Researcher: A tyrosine on one helix of the ferric uptake regulation protein lies in the middle of our site, with charged side chains nearby. We start with a 66-residue minibinder.

The target sequence is: MVSTDWKTDLRQRGYRLTPQRQLVLEAVDTLEHATPDDILAEVRKTASGVNISTVYRTLELLEELGLVSHAHLGHGAPTYHLADRHHHIHLVCRDCTTVIEADVSVAAEFTDKLRETFGFDTDMKHFAIFGRCADCSAKAEKAARAGKAAGSGGGGRDTGRSAPDDLKDSNTES

The starting binder is: SSEEKKRYAKKLGDKLRPIFDRTAERNGGKMTDEGFRQILKKVRRLVDDEVFDYVFDLLLELRRQQ

Modelled complex:
């Protein structure tokens, strides 16, 4: 968390944040994983005249100064969080949108293998993995079993009997 | 004046449109969030905050029309 130390750090570098820019930083701190729209709504609780463009240019400045970072945790706008010495991998559930923060050490063998095999240096600052959380996976398996066990009683849920090949065969037709 | 800055932002937006479209074409015909950020990052370095805000609105509308 970037607490009161950011003021001291910026002063040593010859910078001060305007009150409006400070509100943006505080909104990032408060909201965790906030989109620019989320940040705008939070800032407007105090400064009702702030526009979304102001949020975007302020976030770029704050990131340039090392106070915030962004990640792509979904299909829309990036989310922002305070810059952190501990880098995290964001595991994003496609079904319920729960975000699990895992320490980057969880992927150490994977990132080492990418480096060894391809010479690729993985950027963990902007790294998110999309999948299905344990709860949603359990719900999907439970529903599938209930549909098969119910026989005729499961009538409304026989739709979309998806063979895995159908999903593969639709590979990137967009 | 604000009117002069608005006119300048419009001219700049018109010059940026081909760059916007070309960037979108390289990413499957749709502007990515990272491509949008990169364009905005360059704009911020070229203009003051008021002109940036006008240009931002123009580029955002282009993105919505995709």

How should I read the outcomes?

Modeller: Every structure and ranking reflects how a prediction model sees the interface, and none is a laboratory measurement. Each trial is compared with the baseline, the best design so far. Binder helices 2 and 3 face that tyrosine, target Tyr56.

Researcher: The first trial is R45K/F52Y. Binder Arg45 in helix 2 grazes target Glu64, and Phe52 in helix 3 rests against target Ser53 and Arg57. What happens?

Modeller: It ranks better and becomes the baseline. Lys45 brushes target Glu60 and Glu64, while Tyr52 keeps the same partners. Its hydroxyl may suit those polar neighbours, but either mutation could be responsible.

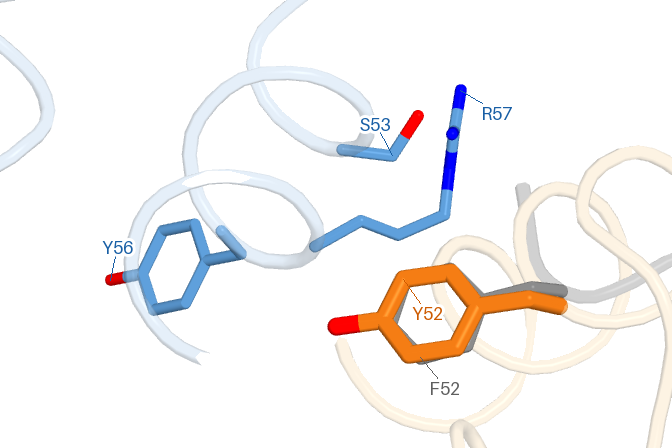
F52Y, with the old side chain gray, the new one orange, and target Ser53, Tyr56 and Arg57 blue. These views use one predicted model apiece and draw its polar contacts as dashes; some don't hold up in repeat predictions, and the text doesn't count them.

Researcher: E34H/F36D changes helix 2, where Glu34 hydrogen-bonds to target His72 and Phe36 lies against target Tyr56.

Modeller: That ranks far worse, and the binder cannot be placed reliably. Aspartate is probably a poor substitute for a ring packed against tyrosine, though losing the glutamate may also matter.

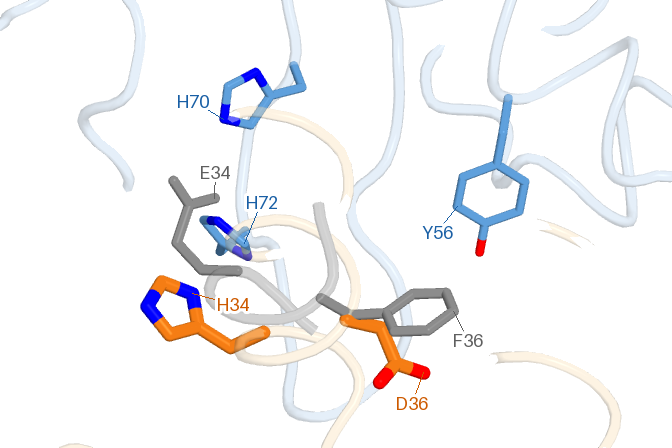
E34H/F36D overlaid on the earlier pose, beside target Tyr56, His70 and His72.

Researcher: What about K45Y/D53E? Binder Lys45 skims target Glu60 and Glu64, while Asp53 hydrogen-bonds to target Ser53 and forms a salt bridge with Arg57.

Modeller: The pair ranks far worse, with no dependable pose. Glutamate keeps the charge but is longer, which could spoil the polar geometry. The tyrosine also removes a positive charge near target acids.

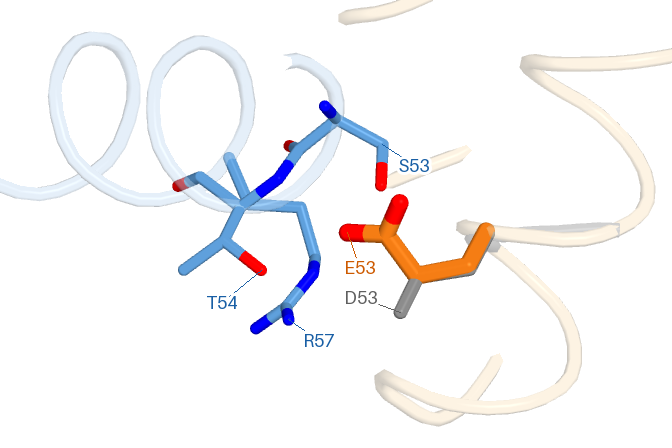
D53E on the earlier pose, with target Ser53, Thr54 and Arg57.

Researcher: L40F/Y52F enlarges binder Leu40, which touches target Tyr56, and takes the hydroxyl off Tyr52, beside target Ser53 and Arg57.

Modeller: This one ranks worse. Phe52 keeps its partners, but Phe40 has no stable target contact, and binder Arg44 stops packing against target Glu60. The ring may fit poorly where leucine sits, and the missing hydroxyl could contribute.

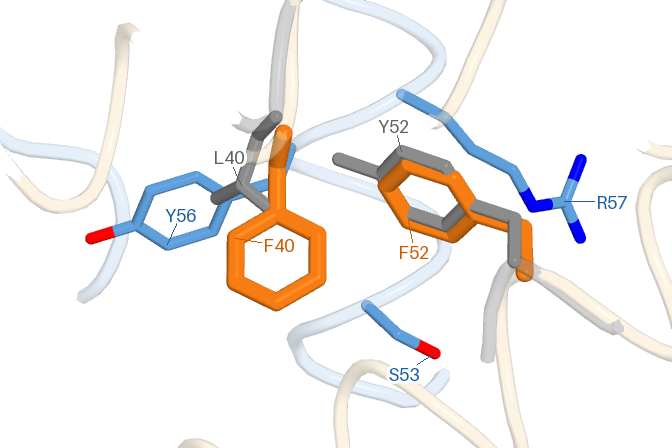
L40F/Y52F near target Ser53, Tyr56 and Arg57.

Researcher: Y54L/L58I alters Tyr54 and Leu58 in binder helix 3. Neither has a lasting contact with the target.

Modeller: It ranks far better, and both mutations carry forward. The new residues make no steady contact either, so the contacts don't explain the gain. Improved packing within the binder is one possibility.

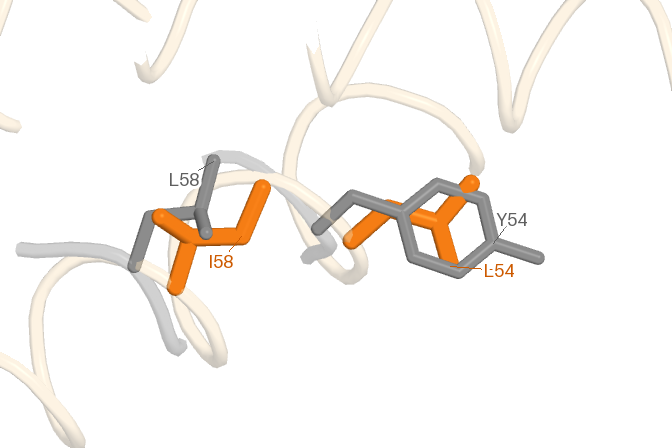
Y54L/L58I, with no target residue close enough to draw.

Researcher: In D33V/K41Y, binder Asp33 starts against target Ala77 and Pro78, hydrogen-bonded to the Ala77 backbone, and Lys41 lies against target Glu60. How does it fare?

Modeller: Far worse, and the prediction settles on no clear arrangement. Valine's side chain cannot hydrogen-bond, and tyrosine removes a positive charge beside an acid. Either might be costly.

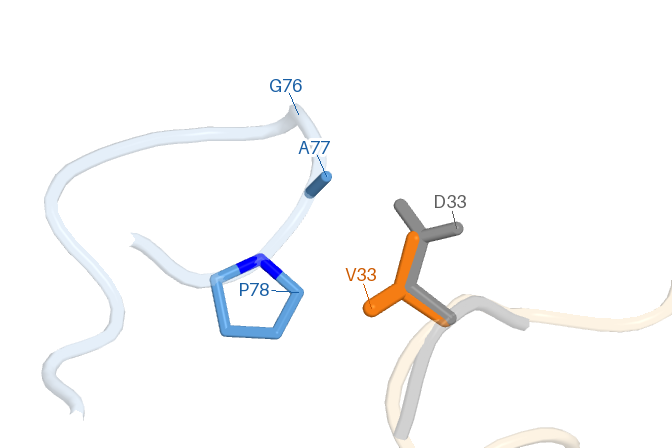
D33V superimposed on the earlier pose, by target Gly76, Ala77 and Pro78.

Researcher: Y52M/F56N replaces two binder rings: Tyr52, on target Ser53 and Arg57, and Phe56, on target Ile52, Ser53 and Tyr56.

Modeller: The design ranks far worse and has no trustworthy placement. Small, polar asparagine probably cannot cover that largely hydrophobic patch, although methionine's share is unknown.

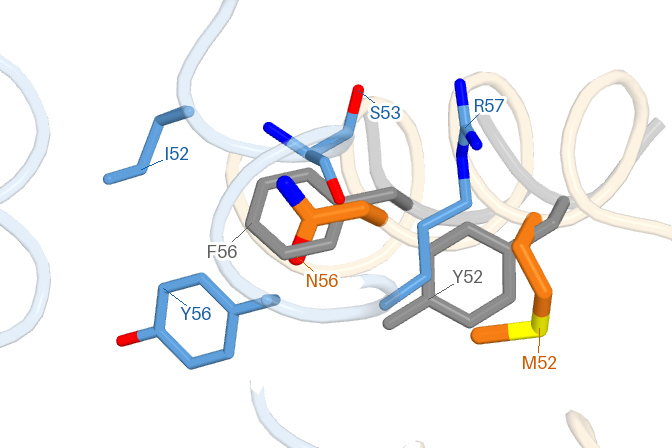
Y52M/F56N on the earlier pose, facing target Ile52, Ser53, Tyr56 and Arg57.

Researcher: And T23I/Y52F? Thr23 in binder helix 1 has no regular target partner, and Tyr52 still meets target Ser53 and Arg57.

Modeller: It ranks far worse. Ile23 gains no steady contact and Phe52 keeps the same neighbours, so the contacts offer no explanation. Both trials restoring Phe52 lose ground, which hints that the hydroxyl helps, but neither isolates it.

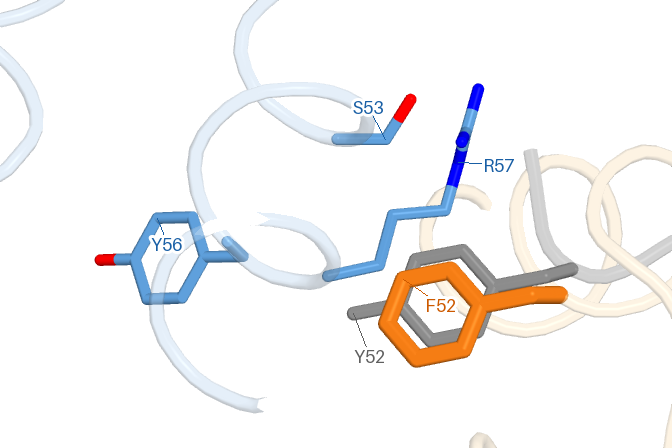
Y52F alongside target Ser53, Tyr56 and Arg57.

Researcher: Next is R37L/L60R. Binder Arg37 touches and hydrogen-bonds to target His70, while Leu60 has no consistent target contact.

Modeller: This ranks better and is the new baseline. Leu37 nestles against target Tyr56, His70 and Pro78, and Arg60 just reaches target Asp37 and Ile52. Binder Glu34 gains a hydrogen bond to target His70, while binder Asp33 loses its bond to the Ala77 backbone and Asp49 its salt bridge to target Arg21. A compact hydrophobic side chain plausibly suits the rings around Leu37, though Arg60 may contribute.

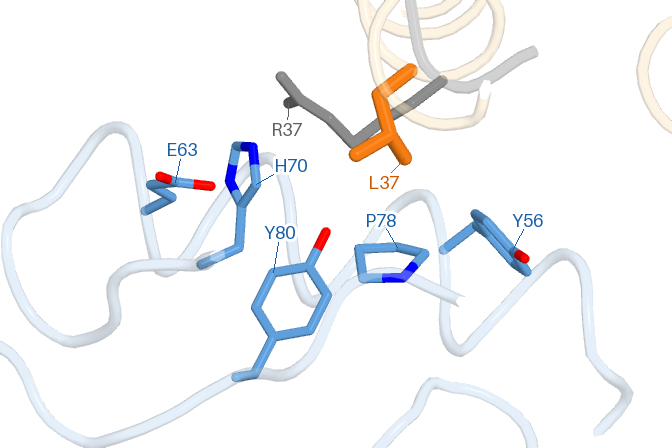
R37L among target Tyr56, Glu63, His70, Pro78 and Tyr80.

Researcher: D33M/D53H swaps out two binder acids. Asp33 touches target Ala77 and Pro78, and Asp53 bonds with target Ser53 and Arg57.

Modeller: The result ranks far worse, leaving the binder's position uncertain. Histidine cannot replace the salt bridge to arginine, a likely cost, and methionine may crowd the target loop.

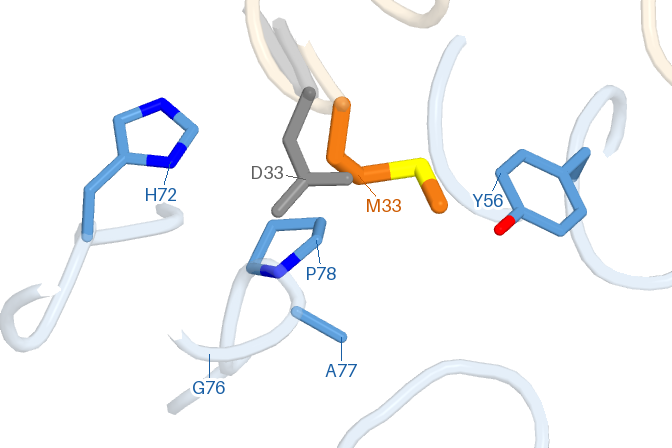
D33M laid over the earlier pose, near target Gly76, Ala77 and Pro78.

Researcher: What does L37Y/L40A do? Both binder leucines contact target Tyr56, and Leu37 also meets target His70 and Pro78.

Modeller: It ranks far worse, and no convincing complex emerges. Tyrosine may be too bulky at position 37, or alanine too short to reach the target ring from position 40.

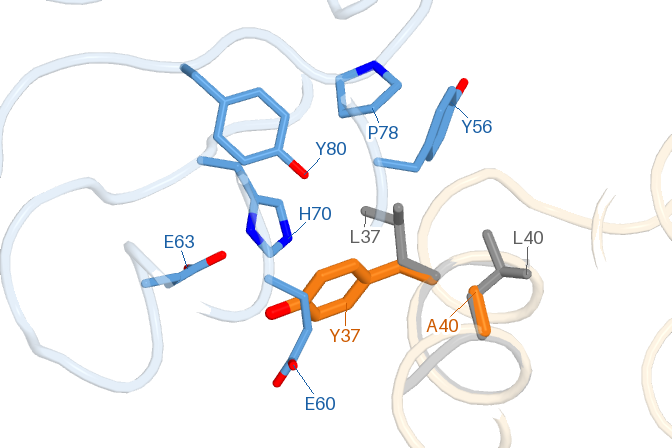
L37Y/L40A on the earlier pose, with target Tyr56, Glu60, His70 and Pro78.

Researcher: D33T/R44H changes binder Asp33, beside target Ala77 and Pro78, and Arg44, which lies along target Arg57, Glu60 and Leu61 and forms salt bridges with Glu60 and Glu64.

Modeller: That ranks far worse, without a reliable pose. Histidine is shorter and mostly neutral, so it probably cannot bridge those acids. Every replacement of Asp33 also fares badly, though always alongside another mutation.

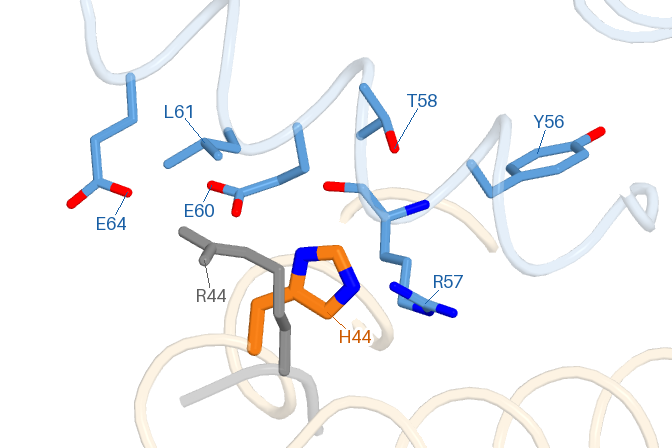
R44H overlaid on the earlier pose, by target Arg57, Glu60, Leu61 and Glu64.

Researcher: Y52E/F56W returns to binder Tyr52, against target Ser53 and Arg57, and Phe56, against target Ile52, Ser53 and Tyr56. Where does it rank?

Modeller: Far worse, with the docking unresolved. Glutamate could in principle pair with arginine, but it gives up the ring's packing surface, and tryptophan may be too large for phenylalanine's place.

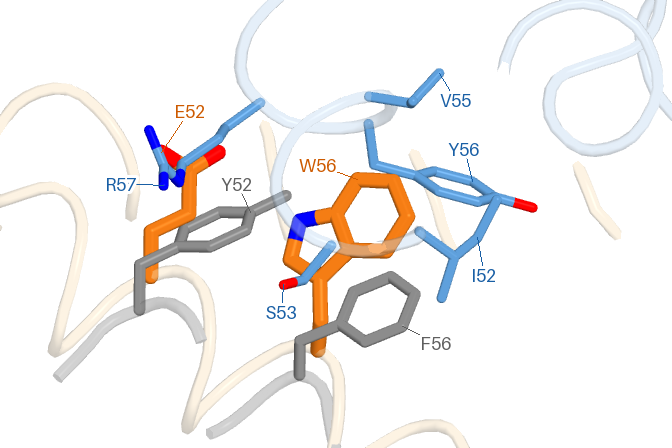
Y52E/F56W on the earlier pose, beside target Ile52, Ser53, Tyr56 and Arg57.

Researcher: Consider E34Y/K41R. Binder Glu34 hydrogen-bonds to target His70 and His72, and Lys41 touches target Glu60.

Modeller: The variant ranks worse. Arg41 adds salt bridges to target Glu60 and Glu63, but Tyr34 only leans on target His72. Binder Asp33 regains its bond to the target backbone, and Arg44 loses touch with target Leu61. The lost histidine hydrogen bonds may outweigh the new charge pairs.

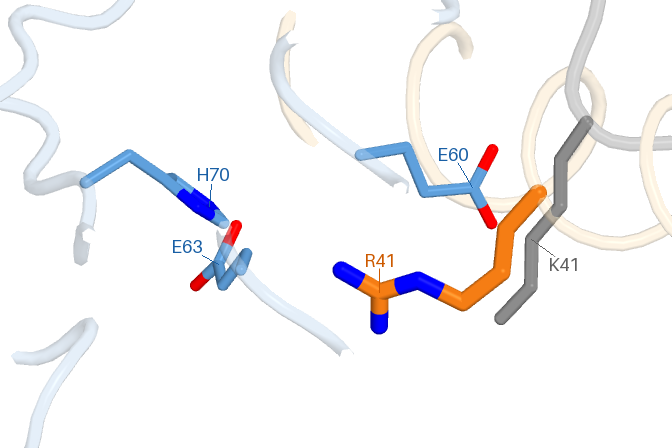
K41R with target Glu60, Glu63 and His70.

Researcher: What happens with L37K/F56Y? Binder Leu37 sits against target Tyr56, His70 and Pro78, and binder Phe56 against target Ile52, Ser53 and Tyr56.

Modeller: The pair ranks far worse, and the binder's placement becomes unclear. Lysine brings a charge to a spot that seems to prefer leucine, and the added hydroxyl at binder position 56 may lack room or a partner. Either could account for the drop.

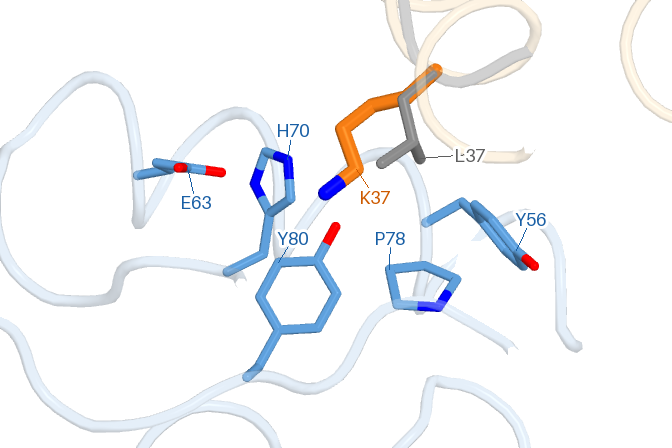
L37K laid over the earlier pose, among target Tyr56, Glu63, His70, Pro78 and Tyr80.

Researcher: K41Q/K45Q puts glutamine in place of binder Lys41, on target Glu60, and Lys45, now salt-bridged to target Glu64.

Modeller: It ranks worse. Gln41 still touches Glu60 and binder Asp33 recovers its bond to target Ala77, but Gln45 has no persistent contact. Positive charge seems useful opposite this acidic stretch.

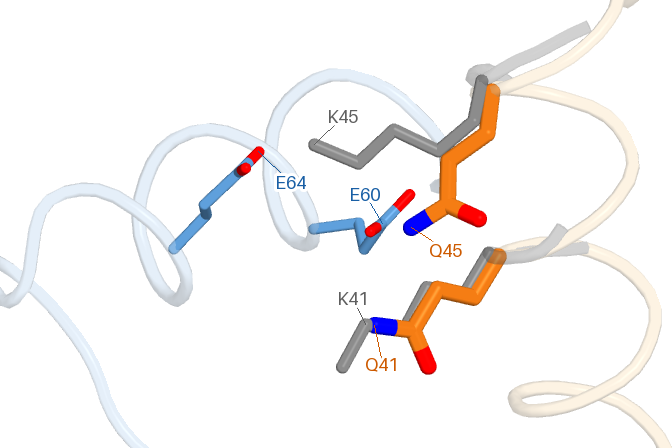
K41Q/K45Q opposite target Glu60 and Glu64.

Researcher: How about Y8E/T32S? Binder Tyr8 is in helix 1 and Thr32 in a loop, both without stable target contacts.

Modeller: The ranking is essentially unchanged, so the baseline stays. Neither new residue engages the target steadily, which suggests some tolerance at these positions.

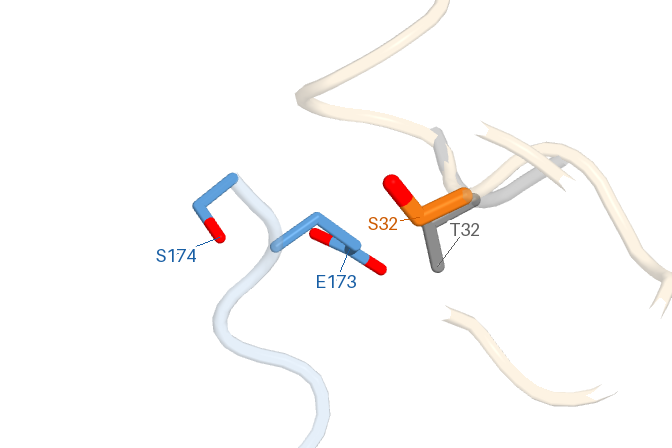
T32S, with the old binder overlaid on the new pose and target Glu173 and Ser174 drawn.

Researcher: L37R/R44K changes binder Leu37, among target Tyr56, His70 and Pro78, and Arg44, which bridges target Glu60 and Glu64.

Modeller: This ranks worse. Arg37 hydrogen-bonds to target His70 and pairs with Glu60, but gives up Tyr56 and Pro78. Lys44 keeps the packing and the Glu64 bridge while losing the Glu60 bridge. Binder Glu34 also loses its bond to target His70, and Lys45 its bridge to Glu64. The extra positive charge apparently cannot make up for these losses.

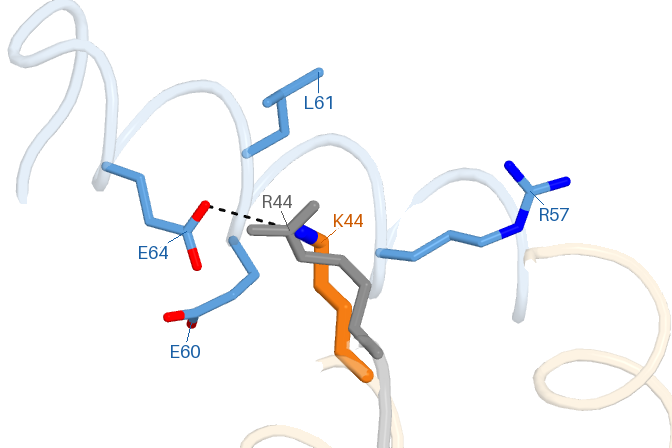
R44K near target Arg57, Glu60, Leu61 and Glu64.

Researcher: And K41I/K45P? Binder Lys41 rests on target Glu60, and Lys45 pairs with target Glu64.

Modeller: It ranks far worse, and the binder has no well-defined placement. Both positive charges disappear, and proline probably distorts helix 2 as well.

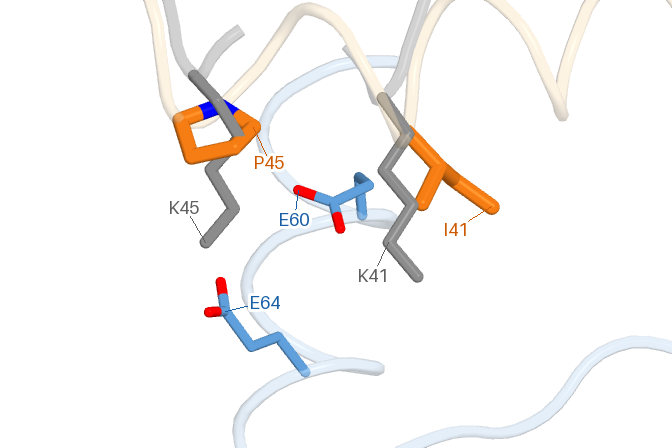
K41I/K45P superimposed on the earlier pose, facing target Glu60 and Glu64.

Researcher: Which design is best overall?

Modeller: The one carrying R37L/R45K/F52Y/Y54L/L58I/L60R. It ranks far better than the start, and its interface is confidently predicted.

Its sequence is: SSEEKKRYAKKLGDKLRPIFDRTAERNGGKMTDEGFLQILKKVRKLVDDEVYDLVFDILRELRRQQ

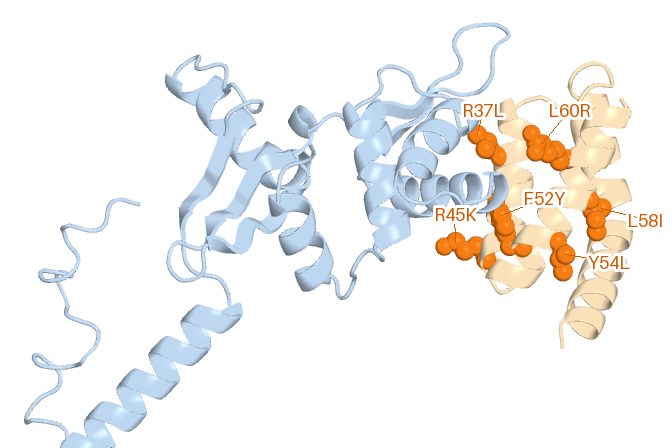
The final complex, with the target pale blue, the binder pale orange and side chains that differ from the start as orange spheres.

Researcher: What does this target want from a binder?

Modeller: The predictions favor a hydrophobic centre around target Tyr56, made of binder Phe36, Leu37, Leu40 and Phe56. Beside it, they favor binder Tyr52 against target Ser53 and Arg57, with binder Asp49 and Asp53 pairing with that arginine. The target's Glu60 and Glu64 suit positive partners: binder Lys41, Lys45 and the long-reaching Arg44. At the target loops, binder Asp33 fits against Ala77 and Pro78, and binder Glu34 hydrogen-bonds to His72 and to His70 on the adjoining strand. Off the interface, binder Leu54 and Ile58 are favored together.

Because the mutations come in pairs, each single-position preference is an inference. On that basis, the predictions argue against charging or resizing the hydrophobic centre, replacing the binder's interface acids, neutralizing its lysines opposite the target's glutamates, or putting proline in helix 2.